Client: The target is ferrous iron transport protein A from a Rhodospirillaceae bacterium.

Target sequence: MSSPHPLGQPTLAQCSAGQLVTIVAFESRNLPLRRLAEFGLRPGVAVEVRQQHQSNGVVLAYGEERIALTHEAASGIRVRTGAPAL

Starting nanobody: QVQLVESGGGSVQAGGSLRLSCAASGYSISDYSMAWFRQAPGKGDERVAVIDKSDGSTNYADSVKGRFTISQDNAKNTVYLQMNSLKPEDTALYYCASVEILGDVIYLKNWGQGTQVTVSS

Predicted structure:
């Protein structure tokens, strides 16, 4: 049984293909945060969701970069819709 | 420098087969993990198949398991995707990529421009 998502920001795993979102926080301890930062993925970065599959996870595009994440990894990333905050 | 060029796409009827090739230059494919992705109109990019360099294991999207096989020929510096029992939903631009696998994250280092596969009913 899954709990409802807490009020506030959704996770990347809840986004649809074609959606533009801004990274808010990384909440999973499994994420390689240093390497993600080296790839330019950090809080405040806008990404396009290129694919959303529960079994295949999420493919993101931002700038000239692409990454694929498992559904579990994407569930550990908080986002908001729209343009990044300054 | 590094270049990946896909070929072997085309039109087939449902139930048919195709074999895609990805010729690499500028590096040895045996030194990197390799993957196939596909992009359908209006659907974005989907990971299709991966060969993990670290242990030689393969992984497939659930939608293609049992029908598609990734392989490589290091002597030809070429990666293949054998696609059997094709369905209309397999219609996409297929591209190969060299990737870095970081647990639950796959970072695409280089990718080709792709080869179109069209499956008609």
């Amino acid at each position: 049984m899954s709990s409802p998502h807490p009020l506030g920001q959704p996770t990347l795993a809840q986004c649809s293909a074609g959606q533009l979102v801004t990274i808010v926080a990384f909440e999973s301890r499994n994420l390689p945060l240093r390497r993600l930062a080296e790839f330019g993925l950090r809080p405040g970065v806008a990404v396009e969701v290129r694919q959303q599959h529960q079994s295949n996870g999420v493919v993101l595009a931002y700038g000239e970069e692409r990454i694929a994440l498992t559904h579990e990894a994407a569930s550990g990333i908080r986002v908001r819709t729209g343009a990044p905050a300054l | 420098q590094v270049q990946l060029v896909e070929s072997g796409g085309g039109s087939v009827q449902a139930g048919g087969s195709l074999r895609l090739s990805c010729a690499a230059s500028g590096y040895s494919i045996s030194d990197y993990s390799m993957a196939w992705f596909r992009q359908a109109p209006g659907k974005g990019d989907e990971r299709v198949a991966v060969i993990d360099k670290s242990d030689g294991s393969t992984n497939y999207a659930d939608s293609v398991k049992g029908r598609f096989t990734i392989s490589q020929d290091n002597a030809k510096n070429t990666v293949y995707l054998q696609m059997n029992s094709l369905k209309p939903e397999d219609t996409a631009l297929y591209y190969c990529a060299s990737v870095e696998i970081l647990g639950d994250v796959i970072y695409l280092k280089n990718w080709g421009q792709g080869t179109q596969v069209t499956v008609s009913s």

Consultant: All structures and outcomes here are computed predictions, untested by experiment.

Client: Numbering sequentially along each chain, what do the binder's CDR3 mutations D104T and Y107G do?

Consultant: D104 shares a backbone hydrogen bond with target T70, while Y107 contacts target F39 and I67 and hydrogen-bonds to E65. Predicted affinity decreases sharply. No reliable complex emerges, plausibly because glycine leaves that hydrophobic patch uncovered, though D104T may contribute.

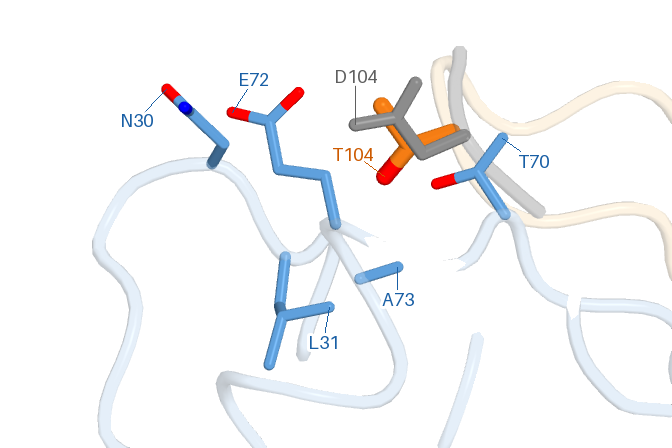
D104T near target T70, E72 and A73, with the old side chain gray, the new one orange and target residues blue. Throughout, dashed lines are the polar contacts of just the one model drawn; the discussion ignores those that don't recur across predictions.

Client: What about D104S with V105T?

Consultant: D104 lies against target T70 and A73, and V105 against P32, L36 and L69. There is a large decrease in predicted affinity. The binder's placement becomes uncertain; threonine's hydroxyl may suit valine's nonpolar surroundings poorly.

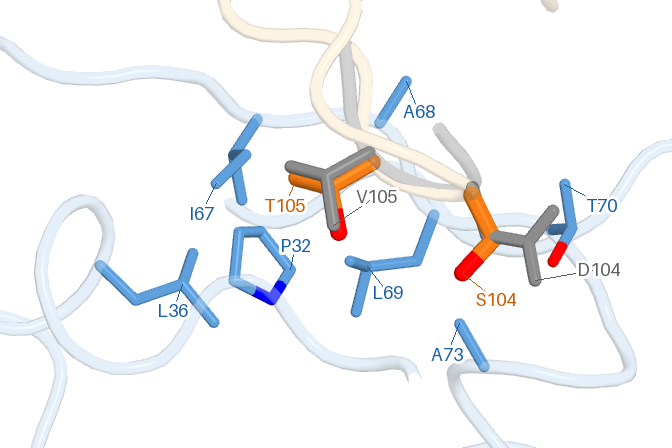
V105T and D104S beside target P32, L36, L69 and T70.

Client: And D104N with L108Q?

Consultant: D104 sits near the target's like-charged E72, while L108 rests against target R66 and pairs with its backbone. Predicted affinity decreases greatly. No dependable binding mode remains, so removing the charge evidently isn't enough in this pairing.

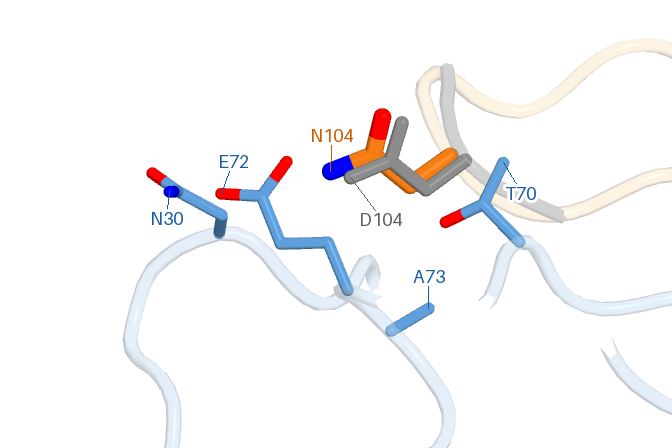
D104N near target N30, T70 and E72.

Client: Suppose D104N comes with L108T?

Consultant: The old residues meet target T70 and R66, respectively. Again, predicted affinity decreases steeply. The geometry is unresolved, and the cost could come from asparagine, from losing leucine's hydrophobic surface, or both.

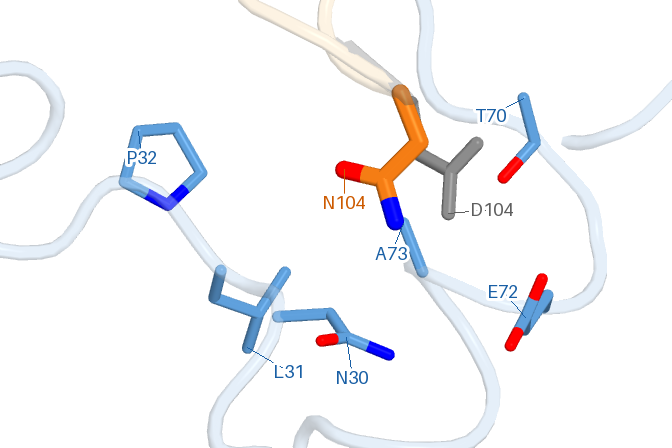
D104N with target P32, T70, E72 and A73.

Client: How do I29V and Y107L fare?

Consultant: I29, in CDR1, has no lasting target contact; Y107 touches target F39, E65 and I67. Predicted affinity increases, making this the parent sequence. L107 gives up the E65 hydrogen bond and contacts target R35, F39 and I67, while binder L102 shifts from target F39 to P32. Nonpolar packing may outweigh that bond, although I29V's share is unknown.

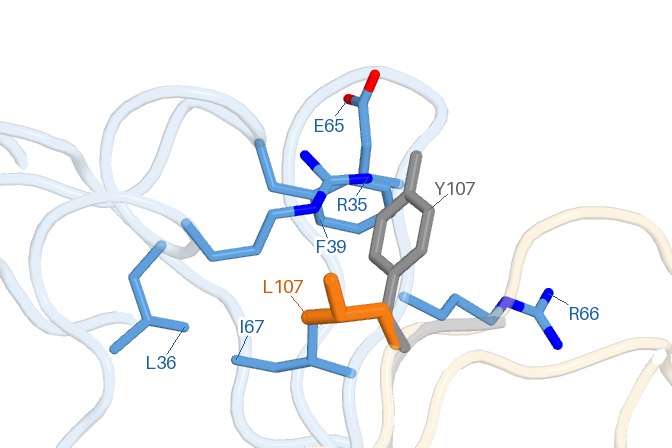
Y107L among target R35, F39, E65 and I67.

Client: What happens with D104H and L108D?

Consultant: In this parent sequence, D104 meets target T70, and L108 meets R66 and I67. The pair brings a large decrease in predicted affinity. No trustworthy arrangement is found. Aspartate might seem a partner for R66, but leucine's packing may matter more.

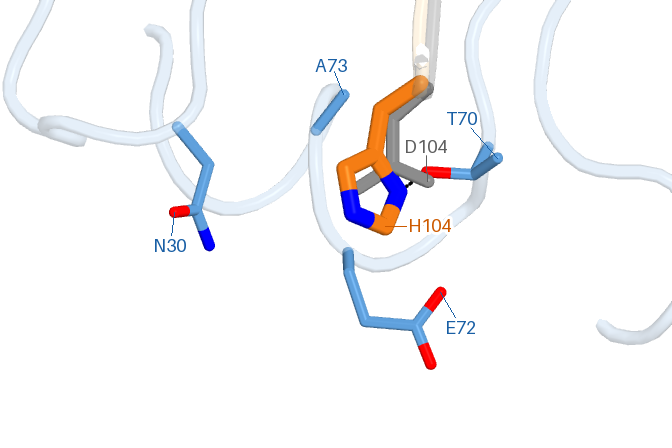
D104H beside target N30, T70 and E72.

Client: And L108D together with V105E?

Consultant: V105 touches target P32 and L69; L108 touches R66 and I67. Predicted affinity decreases heavily. The new contacts can't be assigned, but burying charges in place of hydrophobic side chains is probably costly.

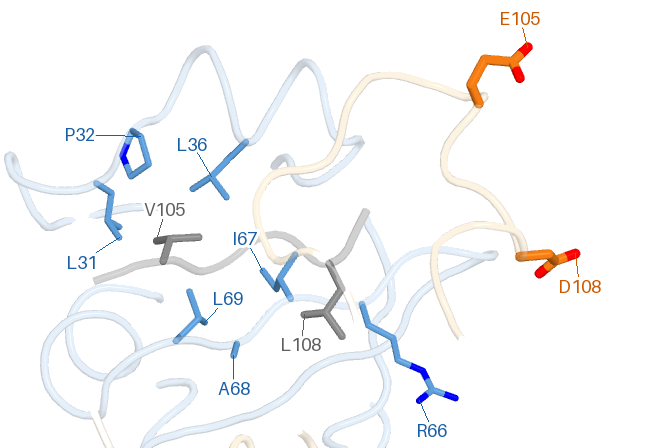
L108D and V105E, overlaid on the earlier design's pose, near target P32, R66 and L69.

Client: What does the trial of L102F and L107I show?

Consultant: L102 leans on target P32 and R35, and L107 on R35, F39 and I67. Predicted affinity decreases markedly. F102 adds target F39, but I107 no longer reaches R35, and binder E100 loses its salt bridge to that arginine. Disturbed packing around R35 may be responsible, suggesting that shape matters alongside hydrophobicity.

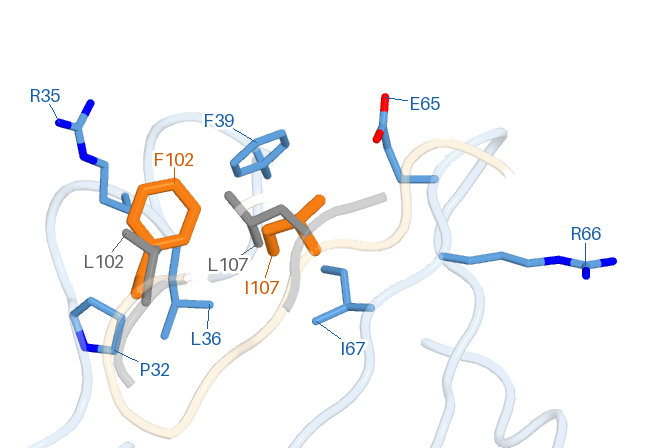
L107I and L102F with target P32, R35, F39 and I67.

Client: How about D104G and L107F?

Consultant: D104 contacts target T70, and L107 covers R35, F39 and I67. An increase in predicted affinity makes this the parent sequence. F107 keeps leucine's partners and adds target P32 and L36, while binder V105 gains target I67. G104 retains the backbone bond to T70 without a negative charge near E72. The ring plausibly fills the space between the target's helix and strand better, but neither mutation is isolated.

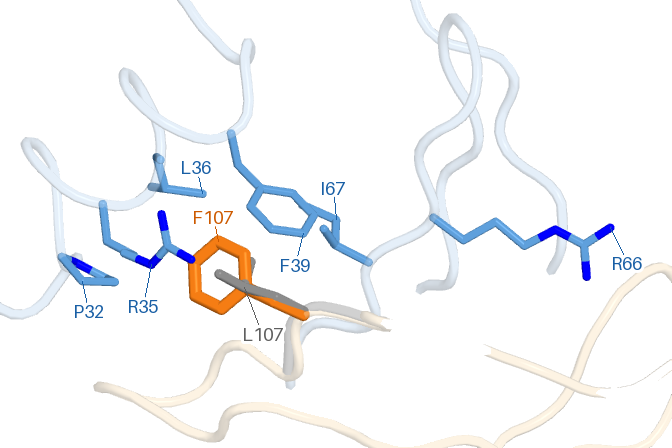
L107F among target P32, R35, L36, F39 and I67.

Client: What follows from G104F and F107Y?

Consultant: G104 offers only its backbone bond to target T70; F107 spans P32, R35, L36, F39 and I67. Predicted affinity decreases substantially. F104 adds packing against target N30, T70 and A73, but Y107 hydrogen-bonds to target E65 and leaves P32, R35 and L36. Its hydroxyl may draw the ring out of a better seat.

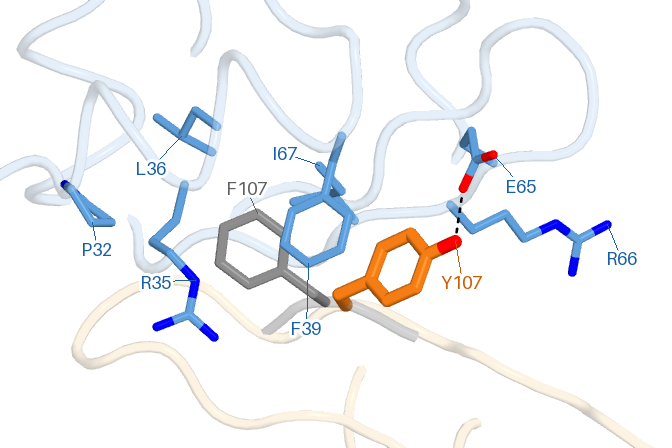
F107Y near target L36, F39, E65 and I67.

Client: And V105F with F107W?

Consultant: V105 nestles against target P32, I67 and L69, sharing the first two with F107. The decrease in predicted affinity is large. The binder finds no convincing placement, perhaps because two enlarged side chains crowd one patch.

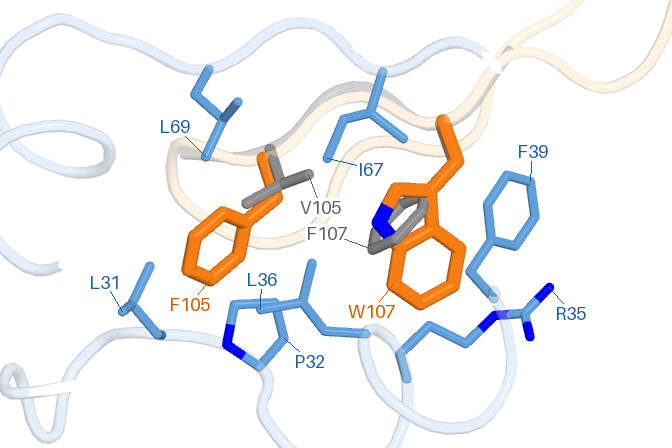
F107W and V105F, overlaid on the earlier design's pose, beside target P32, F39 and L69.

Client: What about L102I and V105T?

Consultant: L102 touches target P32 and R35; V105 touches P32, I67 and L69. Predicted affinity decreases sharply. As in the earlier V105T trial, the complex is poorly defined, which hints that polarity is unwelcome there without clearing L102I.

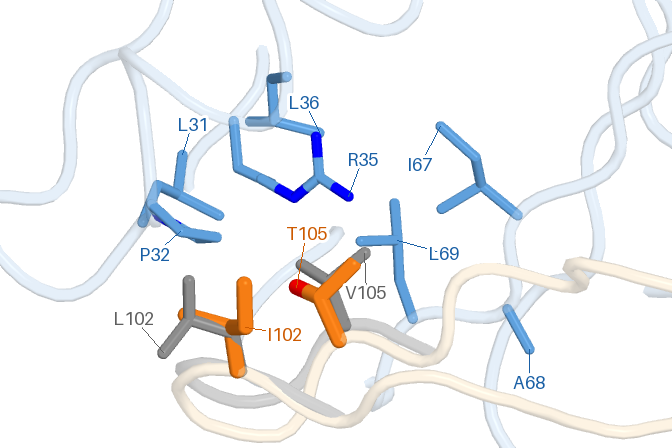
V105T and L102I near target P32, R35, I67 and L69.

Client: How do V105I and K109E compare with the parent sequence?

Consultant: V105 occupies that same nonpolar patch, and K109 lies near the target's positively charged R35. Predicted affinity decreases greatly. I105 keeps valine's partners and adds target L36, while E109 only grazes R35. These contacts don't explain the loss.

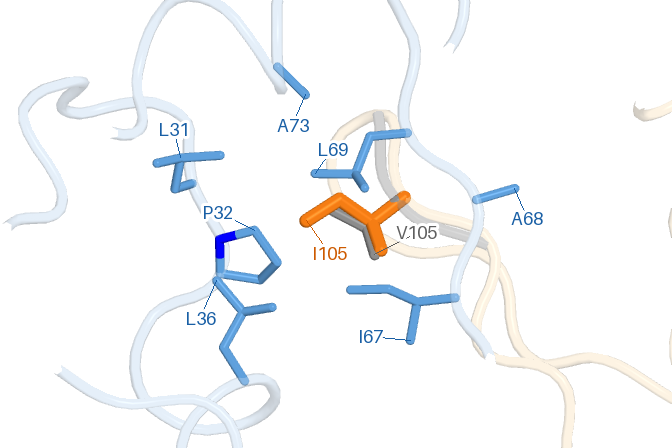
V105I among target P32, L36, I67 and L69.

Client: What do G103T and G104R do?

Consultant: G103 brushes target N30, P32 and A73, and G104 bonds to T70's backbone. A large decrease in predicted affinity follows. T103 just skims P32; R104 keeps the backbone bond and forms a salt bridge with target E72. However, binder R47 loses a hydrogen bond to target N56, and binder E100 and V105 lose packing against R35 and I67, respectively. Replacing both glycines may constrain the loop unfavorably.

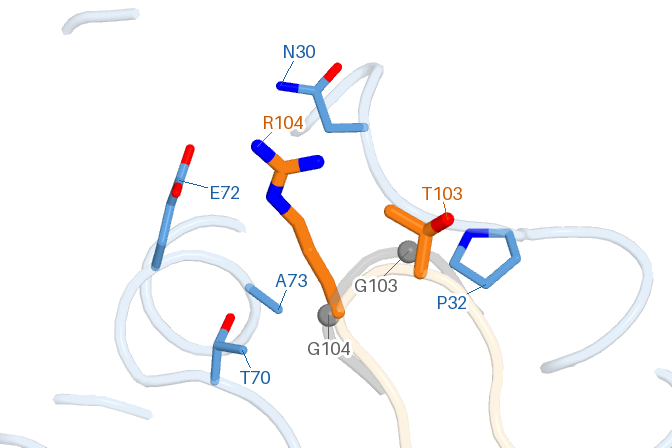
G104R and G103T beside target N30, P32, T70 and E72.

Client: And F107W with L108S?

Consultant: F107 bridges the target's helix and I67, while L108 lies along target R66 and I67. Predicted affinity decreases steeply. W107 trades target P32, R35 and L36 for G40, L41, Y62 and a hydrogen bond to E65. S108 keeps its backbone bond but loses I67, and binder Y95 loses its hydrogen bond to R66. The displaced ring and the smaller neighbor could both contribute.

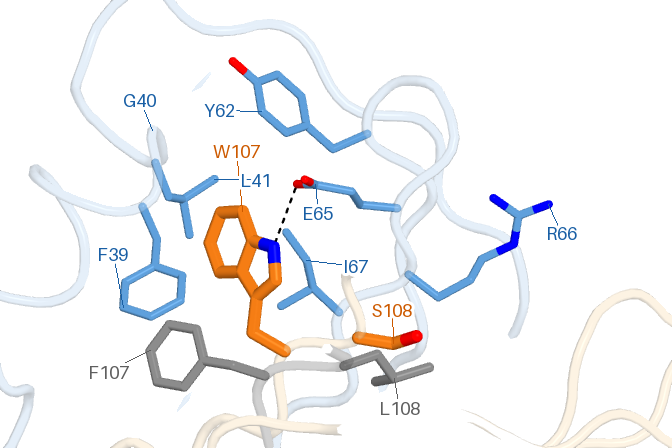
F107W and L108S with target F39, Y62, E65 and R66.

Client: What if the mutations are F107Y and L108Y?

Consultant: Both old residues touch target I67, with F107 also on the helix and L108 on R66. Here predicted affinity decreases by a wide margin. No clear docking arrangement survives; an added hydroxyl and a bulkier neighbor may disrupt the fit.

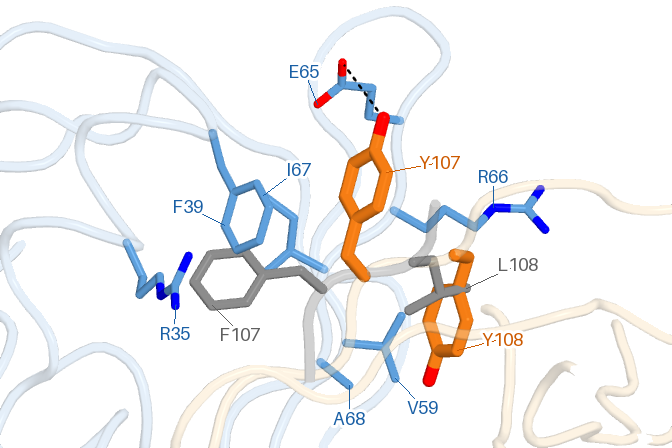
F107Y and L108Y near target F39, E65, R66 and I67.

Client: How does S28T with F107R turn out?

Consultant: S28, in CDR1, makes no persistent contact; F107 touches target P32, R35, L36, F39 and I67. Predicted affinity decreases strongly. T28 still lacks a steady partner. R107 forms a salt bridge with target E65 but keeps only F39 of the ring's contacts, so charge pairing apparently fails to replace the packing.

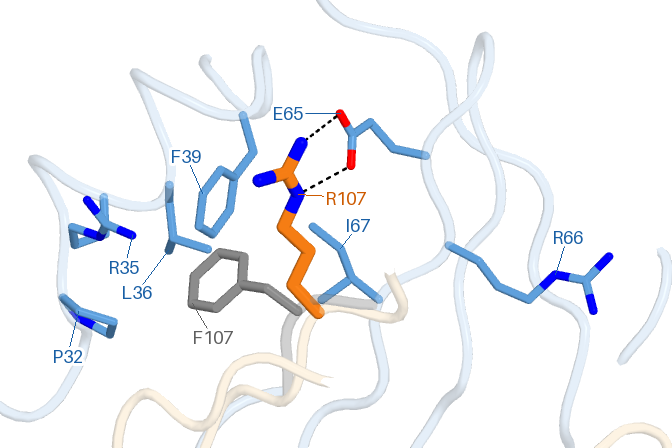
F107R beside target R35, F39, E65 and I67.

Client: Which design is best overall?

Consultant: The one carrying I29V, D104G and Y107F, with a large increase in predicted affinity over the start and a confidently modelled interface.

Final sequence: QVQLVESGGGSVQAGGSLRLSCAASGYSVSDYSMAWFRQAPGKGDERVAVIDKSDGSTNYADSVKGRFTISQDNAKNTVYLQMNSLKPEDTALYYCASVEILGGVIFLKNWGQGTQVTVSS

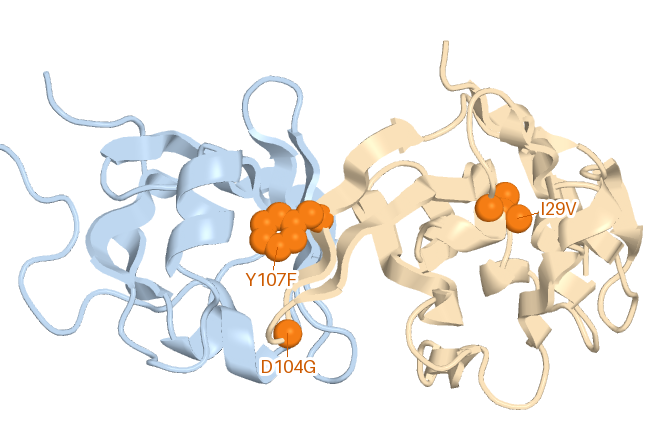
The whole final complex, with the target pale blue, the binder pale orange and side chains that differ from the start as orange spheres.

Client: What does this target want from a binder?

Consultant: The predictions favor a CDR3 running alongside the target's strand, with backbone hydrogen bonds from binder G104, I106 and L108 to target T70, A68 and R66, respectively. They favor phenylalanine at binder position 107, between the target's helix and I67, supported by compact, nonpolar V105, leucines at 102 and 108, and glycines at 103 and 104.

Polar contacts surround this core. Binder E100 forms a salt bridge with target R35. In the framework, D45 pairs with target R50 and R66, E46 and R47 hydrogen-bond to target N56, and Y95 and W111 engage target R66.

The predictions argue against polar or larger replacements at binder positions 105 and 108, and against trading the packing at 107 for a bond to target E65. Because the mutations come in pairs, each single-position preference remains an inference.